User: The target is bacterial large ribosomal subunit protein bL21.

Target sequence: MHAIFKTGGKQYRVKAGDEFNVEKLADAEAGSEITFDSVLAVGDGDDIAVGQPLVEGATVKATVVDNHRGPKIIVFKKKRRKKYRKKQGHRQSFTRIRITDVVAG

Starting antibody Fv, numbered sequentially along each chain: VH: QVQLQQSGPEDVKPGASVKISCKASGYSITDEDDAWNWVKQSPGKGLEWLAHIFLVGFINYNPSLKSRATLTVDKSSSTVYLELRSLTSEDSSVYYCARAARLDGSHKMVYWGQGTTVTVSS VL: DIVMTQTPSSLPVSLGDQASISCRSSQSLVNRKGDNKLEWYLQKPGQSPKLLIYKASNRYSGVPDRFSGSGSGTDFTLKISRVEAEDLGIYYCFQGYTYPSTFGAGTKLELK

Here is the predicted structure of the unmutated complex.
């Protein structure tokens, strides 16, 4: 069984057992369980349910694996005056999750 | 009446790529609930399901394709494509497109194209 | 991958005979809704495949009632009560339960 769900402004195609990073989830501790209810579609073989925009009663369940910061990236900022440049470091915060179940509703 | 018209026969060398088209007439590919399939028929080996796309965003490929295939949809022309890369003689077959209809809540291959013969010869 | 085993591979008949074709899956095709995700297709000579039966027993629109599908779980049967000339061709079972979807090897229904 597969689902498409939305979190942190991004869509994910998932099944149970999948593990990946999403935008950092507030108050998500490693080992805790999370339920996502912004489910856009659910598929089971050739049975597909498409939301308008969401599939009612459908959920994606996950366990938090960890929270971490991505690699430091360099962000150039250039002001109107060409002789002024500022270099800033930025690290994206992520929550790693493992999908435990897809519920069709 | 939905009709599916596939591109004509292909004669190619090993290692080449082909892109087979399947054009729907009497129907526009605009519904997120649409589903399209590709099915292969090798001489003497029967039917093999290759891939499907559900326009909502589900795409699955048969592992037998070894990641050599790409499905795409051009909604403006109501055409679905199957691209096959790195062809070998074992890819010599007839390739069918099939549009699913929703029957009792599930997608079934109801509408079929006429088939496209691909011949890979050295 | 789910293996679909059809028997027989060839079924010679006379017109008017009853025909019976078996399909066995390597695992159950019953989904969470209780549906048997088995289909039957017919490919007549020189033609594309046509859907005959879905969910093991439901005839597609326009399919004559001499065709009947039965079975559940792993064992399925297609019966033709009185074979007509238009019924000749190759019959395939197909599972839509899990990907990759798979066909049986086919049963050729042909005249004696």
């Amino acid at each position: 069984m597969h689902a498409i769900f939305k979190t942190g402004g991004k869509q994910y195609r998932v099944k149970a057992g999948d593990e990946f990073n999403v935008e950092k989830l507030a108050d998500a501790e490693a080992g805790s369980e999370i339920t996502f209810d912004s489910v856009l579609a659910v598929g089971d073989g050739d049975d597909i349910a498409v939301g308008q925009p969401l599939v009612e009663g459908a959920t994606v369940k996950a366990t938090v694996v960890d929270n971490h910061r991505g690699p430091k990236i360099i962000v150039f900022k250039k002001k109107r005056r060409k002789k002024y440049r500022k270099k800033q470091g930025h690290r994206q915060s992520f929550t790693r999750i493992r999908i435990t179940d897809v519920v069709a509703g | 009446q939905v009709q599916l018209q596939q591109s004509g026969p292909e004669d190619v060398k090993p290692g080449a790529s082909v892109k087979i088209s399947c054009k729907a007439s009497g129907y526009s590919i605009t519904d997120e609930d649409d589903a399209w399939n590709w099915v292969k028929q090798s001489p003497g080996k029967g039917l093999e399901w290759l891939a499907h796309i559900f326009l909502v965003g589900f795409i699955n490929y048969n592992p037998s394709l070894k990641s050599r295939a790409t499905l795409t949809v051009d909604k403006s022309s109501s055409t679905v494509y199957l691209e096959l890369r790195s062809l070998t003689s074992e890819d010599s077959s007839v390739y069918y497109c099939a549009r699913a209809a929703r029957l009792d809540g599930s997608h079934k291959m109801v509408y079929w194209g006429q088939g496209t013969t691909v011949t890979v010869s050295s | 991958d789910i293996v679909m085993t059809q028997t027989p591979s060839s079924l010679p008949v006379s017109l008017g005979d009853q025909a019976s074709i078996s399909c066995r899956s390597s695992q159950s095709l019953v989904n969470r809704k209780g549906d048997n995700k088995l289909e039957w297709y017919l490919q007549k000579p020189g033609q594309s495949p046509k859907l005959l039966i879905y969910k093991a027993s439901n005839r597609y629109s326009g399919v004559p009632d001499r065709f009947s599908g039965s079975g559940s779980g792993t064992d399925f049967t297609l019966k033709i009560s009185r074979v007509e000339a238009e019924d000749l061709g190759i019959y395939y079972c197909f599972q839509g339960y899990t990907y990759p979807s798979t066909f049986g090897a086919g049963t050729k229904l042909e005249l004696k």

Expert: All structures and outcomes here are computed, not measured by experiment.

User: What is your verdict on the first trial, VH F58V with VL R32I?

Expert: Strongly unfavourable; predicted binding falls sharply. VH F58, in CDR-H2, lies against the target's H2, A3, I4, A41, V42, G43 and I48, while VL R32 touches target M1. The variant cannot be placed reliably, so its contacts are unknown. Valine may be too small for that largely nonpolar patch, but neither swap is tested alone.

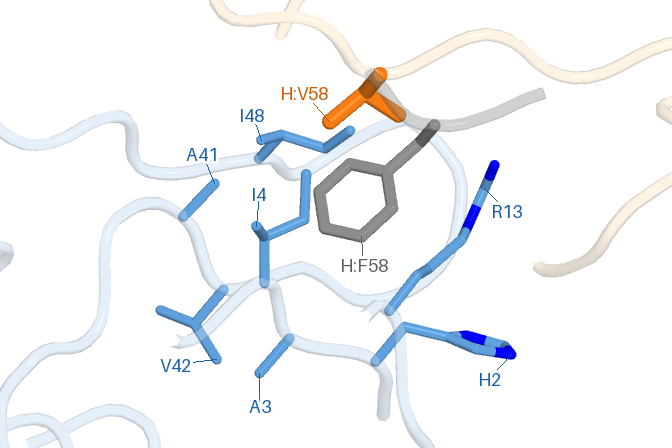
VH F58V near target I4, A41 and I48, with the old side chain gray, the new one orange and target residues blue. Each close-up shows one of several predicted models, with close polar atoms joined by dashes; some don't hold up in repeat predictions, and the text doesn't count them.

User: Rank VH E32L plus VH N60D against the starting template.

Expert: The variant is predicted to bind more strongly and becomes the template. VH N60 has no steady partner, whereas aspartate forms a salt bridge with target R13. VH position 32 only grazes target V50 either way, so the new charge pair is the likelier explanation.

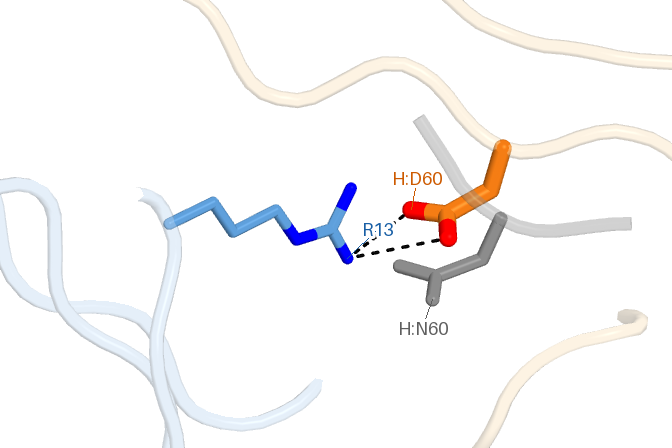
VH N60D beside target R13.

User: Which way does binding move with VH D33L and VH F58M?

Expert: Steeply downward, in the prediction. VH position 33 still meets target V50, but methionine at VH 58 loses target V42 and G43, and VH H107 stops resting on target I48. A flexible chain may replace the flat ring poorly.

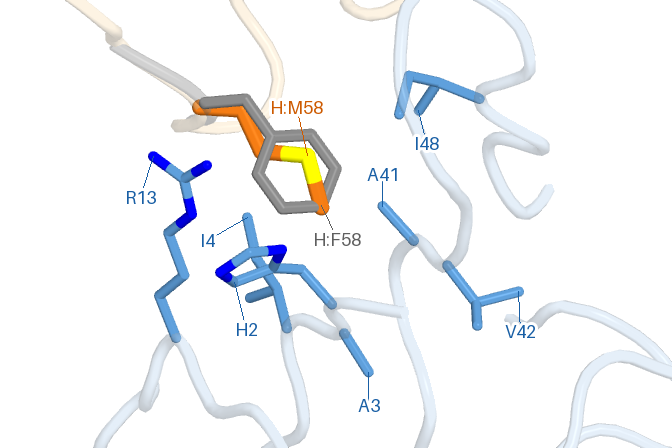
VH F58M among target I4, A41, V42 and I48.

User: Do VH L32M and VH G105V make a better binder?

Expert: No, a worse one is predicted. Before and after, VH 32 skims target V50 and VH 105 skims target D46, D47 and I48. However, VH R102 loses its hydrogen bond to the target's I48 backbone, perhaps because replacing glycine constrains CDR-H3.

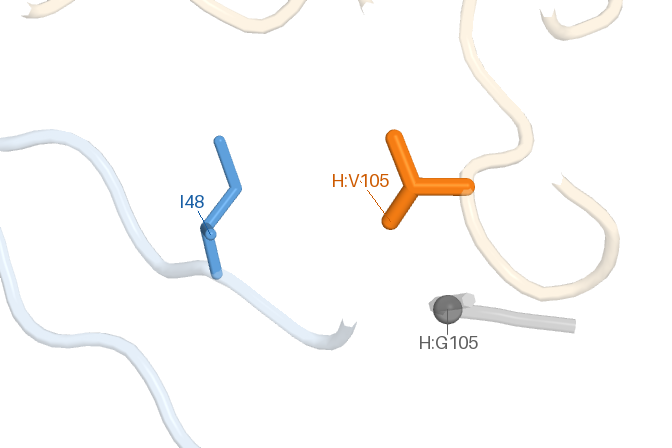
VH G105V near target I48, with the old binder overlaid on the new pose.

User: Is VH V56N with VL N31D a gain or a loss?

Expert: A predicted loss. VH 56 trades nonpolar contact with target A41 and V50 for hydrogen bonds to the backbone of target L40, G51 and P53, and the binder shifts. VL 31 exchanges a hydrogen bond to target D47 for a negative charge beside it, which probably repels.

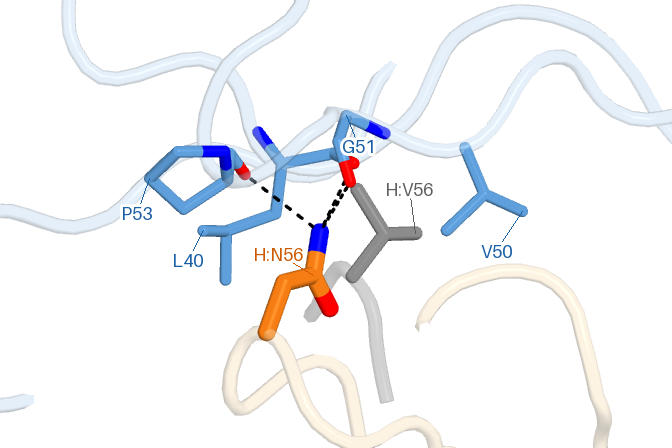
VH V56N with target L40, V50, G51 and P53, the old binder overlaid on the new pose.

User: Should VH S106R with VL Y97S bind worse than the template?

Expert: Yes, it is expected to. VH S106 touches target D46 and hydrogen-bonds to target D47; arginine gives up the former and forms a salt bridge with the latter. VL 97 stays at the fringe of target G45. These contacts do not readily explain the decline.

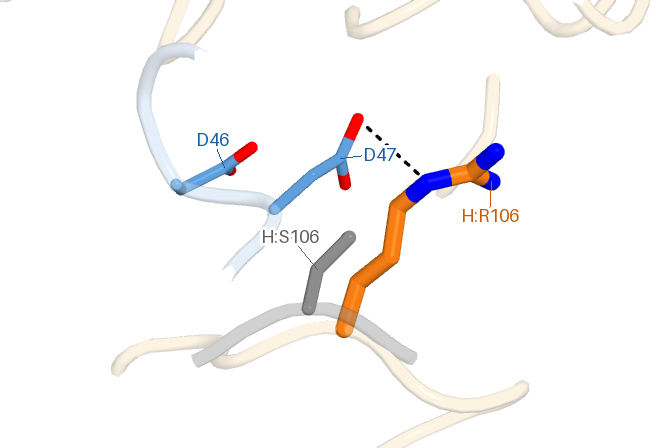
VH S106R beside target D46 and D47.

User: How do you judge VH H107Y with VL K37S?

Expert: Favourable; predicted binding goes up, and both swaps join the template. Tyrosine keeps histidine's backbone hydrogen bond with target D46 and its contact with target I48, which the larger ring may cover better. VL 37 trades salt bridges to target D46 and D47 for a hydrogen bond to D46. VL K33 now leans on target D47, while VL N31 loses its bond there. Either swap could be responsible.

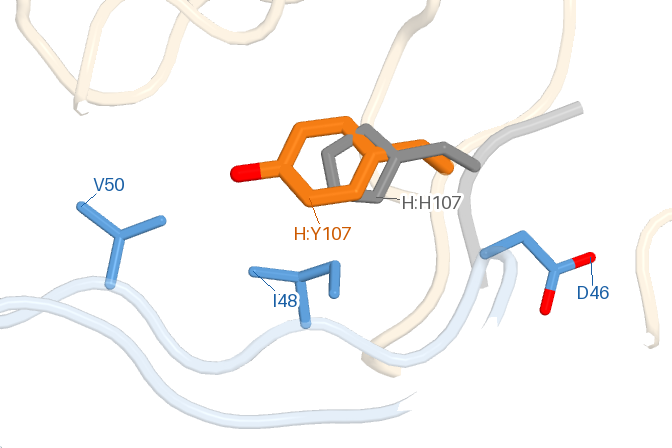
VH H107Y near target D46, I48 and V50.

User: Which binds more strongly, the template or VH K108R with VL G96T?

Expert: The template, by a wide predicted margin. Arginine preserves the salt bridge to target D46, and threonine adds side-chain contacts to glycine's backbone bond with it. But VH Y107 loses its backbone bond to target D46, and VL R32 its salt bridge to target D44. Extra bulk may disturb the fit around the aspartate.

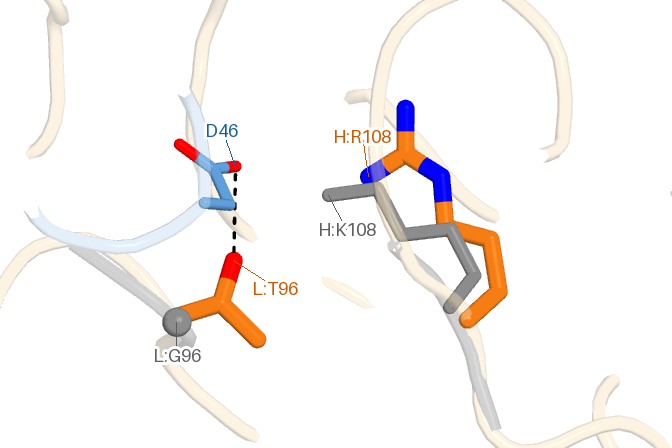
VL G96T and VH K108R around target D46.

User: What direction does binding take with VH K108G and VL Y99D?

Expert: Downward; modelled binding deteriorates greatly. Glycine removes the salt bridge to target D46. VL Y99 rests on target G45 and hydrogen-bonds to its backbone, whereas aspartate hardly reaches it. VH Y107 also loses its backbone bond and its contact with target I48. Both swaps make the binder more negative, which probably suits this acidic loop badly.

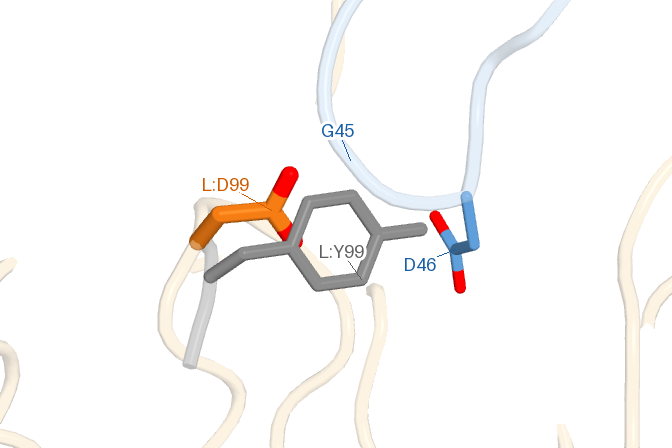
VL Y99D beside target G45 and D46.

User: Is the binder better with VH G57L and VH F58W?

Expert: No, it is predicted to be worse. Where glycine only brushes target I4, leucine meets target I4, Q11 and Y12, and tryptophan extends the ring's reach to target V42 and G43. Yet VH V56 leaves target A41 and V50, suggesting that the added bulk displaces a useful neighbour.

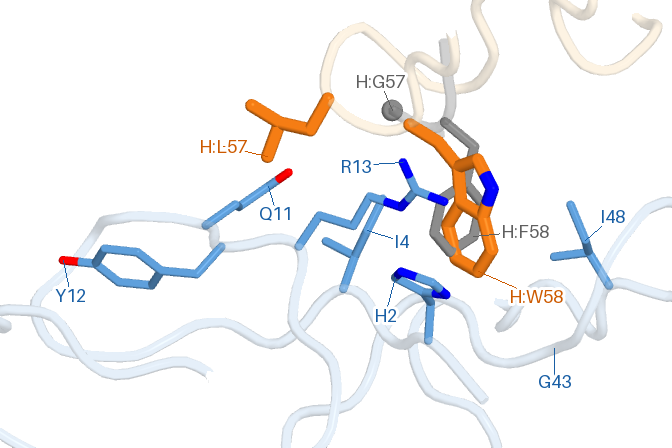
VH F58W and VH G57L among target I4, Q11, Y12, G43 and I48.

User: Would you call VH D33W with VH K108Y a gain or a loss?

Expert: A large loss, as modelled. Tryptophan keeps the contact with target V50 and adds target Q52, but tyrosine scarcely meets target D46. Losing lysine's salt bridge there is a plausible cause.

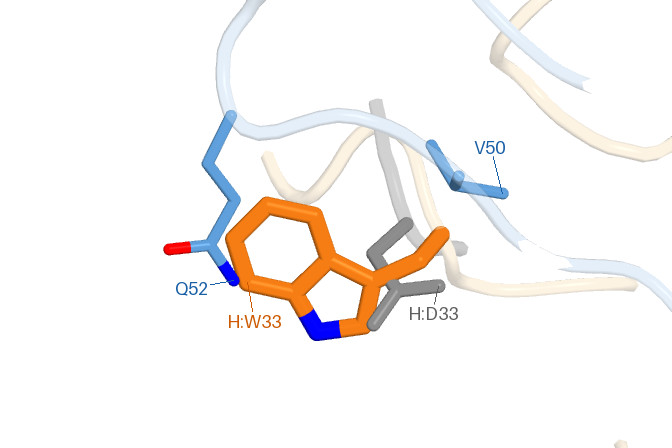
VH D33W beside target V50 and Q52.

User: Should I expect weaker binding from VH D60T with VL K33N?

Expert: Yes, the prediction is much weaker than for the template. The salt bridges from VH 60 to target R13 and from VL 33 to target D47 both become hydrogen bonds. Neutral partners seem to be poor substitutes, though the swaps' shares cannot be separated.

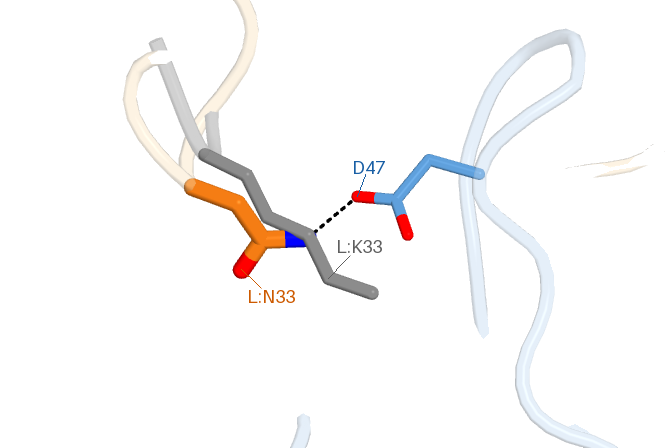
VL K33N beside target D47.

User: What is the verdict on VH F58M with VL G96R?

Expert: Very unfavourable; computed binding drops a long way. Methionine loses the ring's contacts with target H2, A3 and A41. Arginine keeps glycine's backbone bond and presses against target D46, while VH Y107 loses its own bond to that residue. Thinner packing and crowding may both contribute.

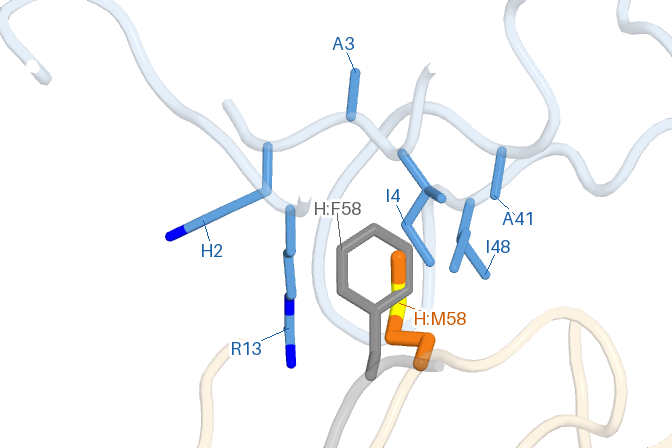
VH F58M among target H2, A3, I4, R13, A41 and I48.

User: How does VH A100L with VH Y107W rank against the template?

Expert: The variant appears stronger in the prediction and becomes the template. Tryptophan retains the backbone bond with target D46 and the packing against target I48, and adds a hydrogen bond to the I48 backbone, presumably through its ring NH. VH 100 has no lasting target contact before or after, though leucine could help indirectly.

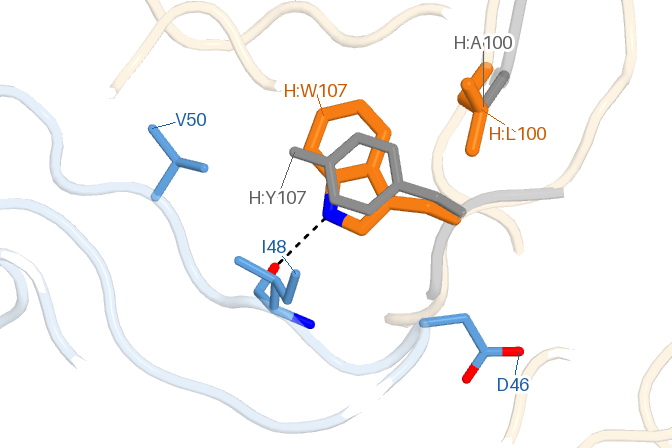
VH Y107W and VH A100L with target D46, I48 and V50.

User: Where does binding go with VH W107E and VL G96S?

Expert: Far down, by prediction. Glutamate keeps the backbone bond with target D46 but loses tryptophan's hold on target I48, and brings negative charge to an acidic region. Serine adds packing and a hydrogen bond to target D46, without rescuing the design.

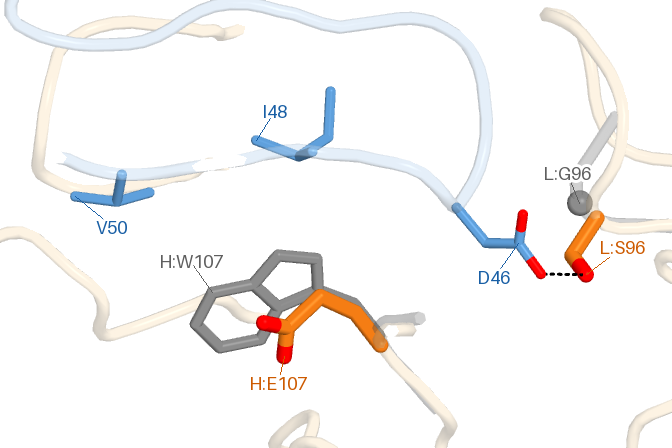
VH W107E and VL G96S near target D46, I48 and V50.

User: Do VH W107M and VL Y97N improve the binder?

Expert: No, predicted binding is worse. Methionine holds the backbone bond with target D46 but loses the packing and hydrogen bond at target I48, and VH D33 leaves target V50. VL 97 still only skirts target G45. Being nonpolar is apparently not enough at VH 107.

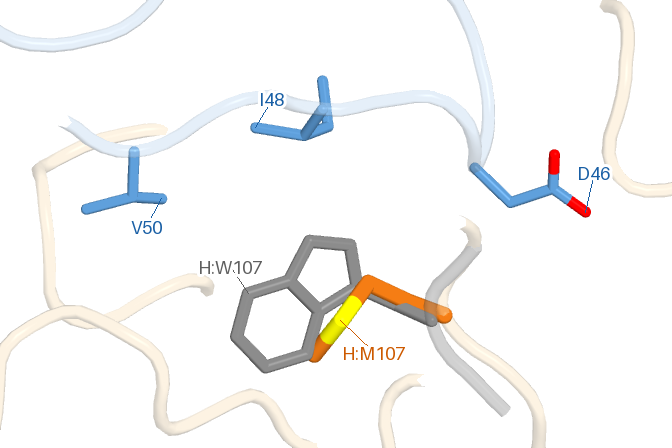
VH W107M near target D46, I48 and V50.

User: Which design is best overall?

Expert: The one carrying VH E32L, N60D, A100L and H107W with VL K37S, which is predicted to bind far better than the start and has a confidently modelled interface.

Final sequence: VH: QVQLQQSGPEDVKPGASVKISCKASGYSITDLDDAWNWVKQSPGKGLEWLAHIFLVGFIDYNPSLKSRATLTVDKSSSTVYLELRSLTSEDSSVYYCARLARLDGSWKMVYWGQGTTVTVSS VL: DIVMTQTPSSLPVSLGDQASISCRSSQSLVNRKGDNSLEWYLQKPGQSPKLLIYKASNRYSGVPDRFSGSGSGTDFTLKISRVEAEDLGIYYCFQGYTYPSTFGAGTKLELK

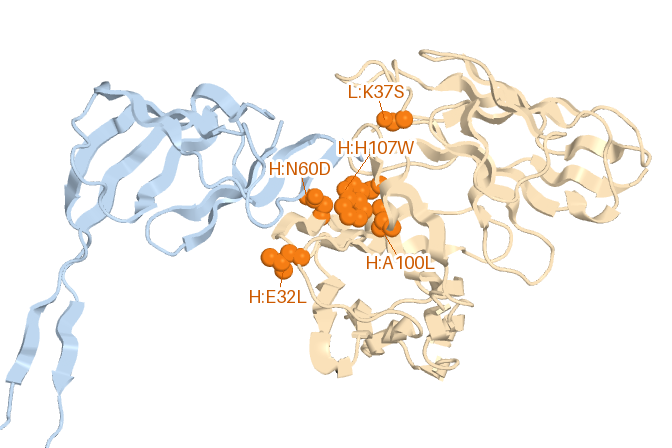
The final complex, with the target pale blue, the binder pale orange and side chains that differ from the start as orange spheres.

User: What does this target want from a binder?

Expert: The predictions favour aromatic anchors flanked by complementary charges, although paired swaps leave each residue's role an inference. Phenylalanine at VH 58 covers the patch around target I4, A41 and I48, supported by a small nonpolar valine at VH 56. Tryptophan at VH 107 both covers target I48 and bonds to its backbone.

Around these, the predictions favour aspartate at VH 60 for target R13, lysines at VH 108 and VL 33 for target D46 and D47 respectively, and tyrosine at VL 99 for target G45. Not every salt bridge is needed, since serine serves at VL 37.

They disfavour shrinking or enlarging VH F58, removing the ring at VH 107, replacing the glycines at VL 96, VH 57 or VH 105, and adding negative charge near the target's G45 to D47 stretch.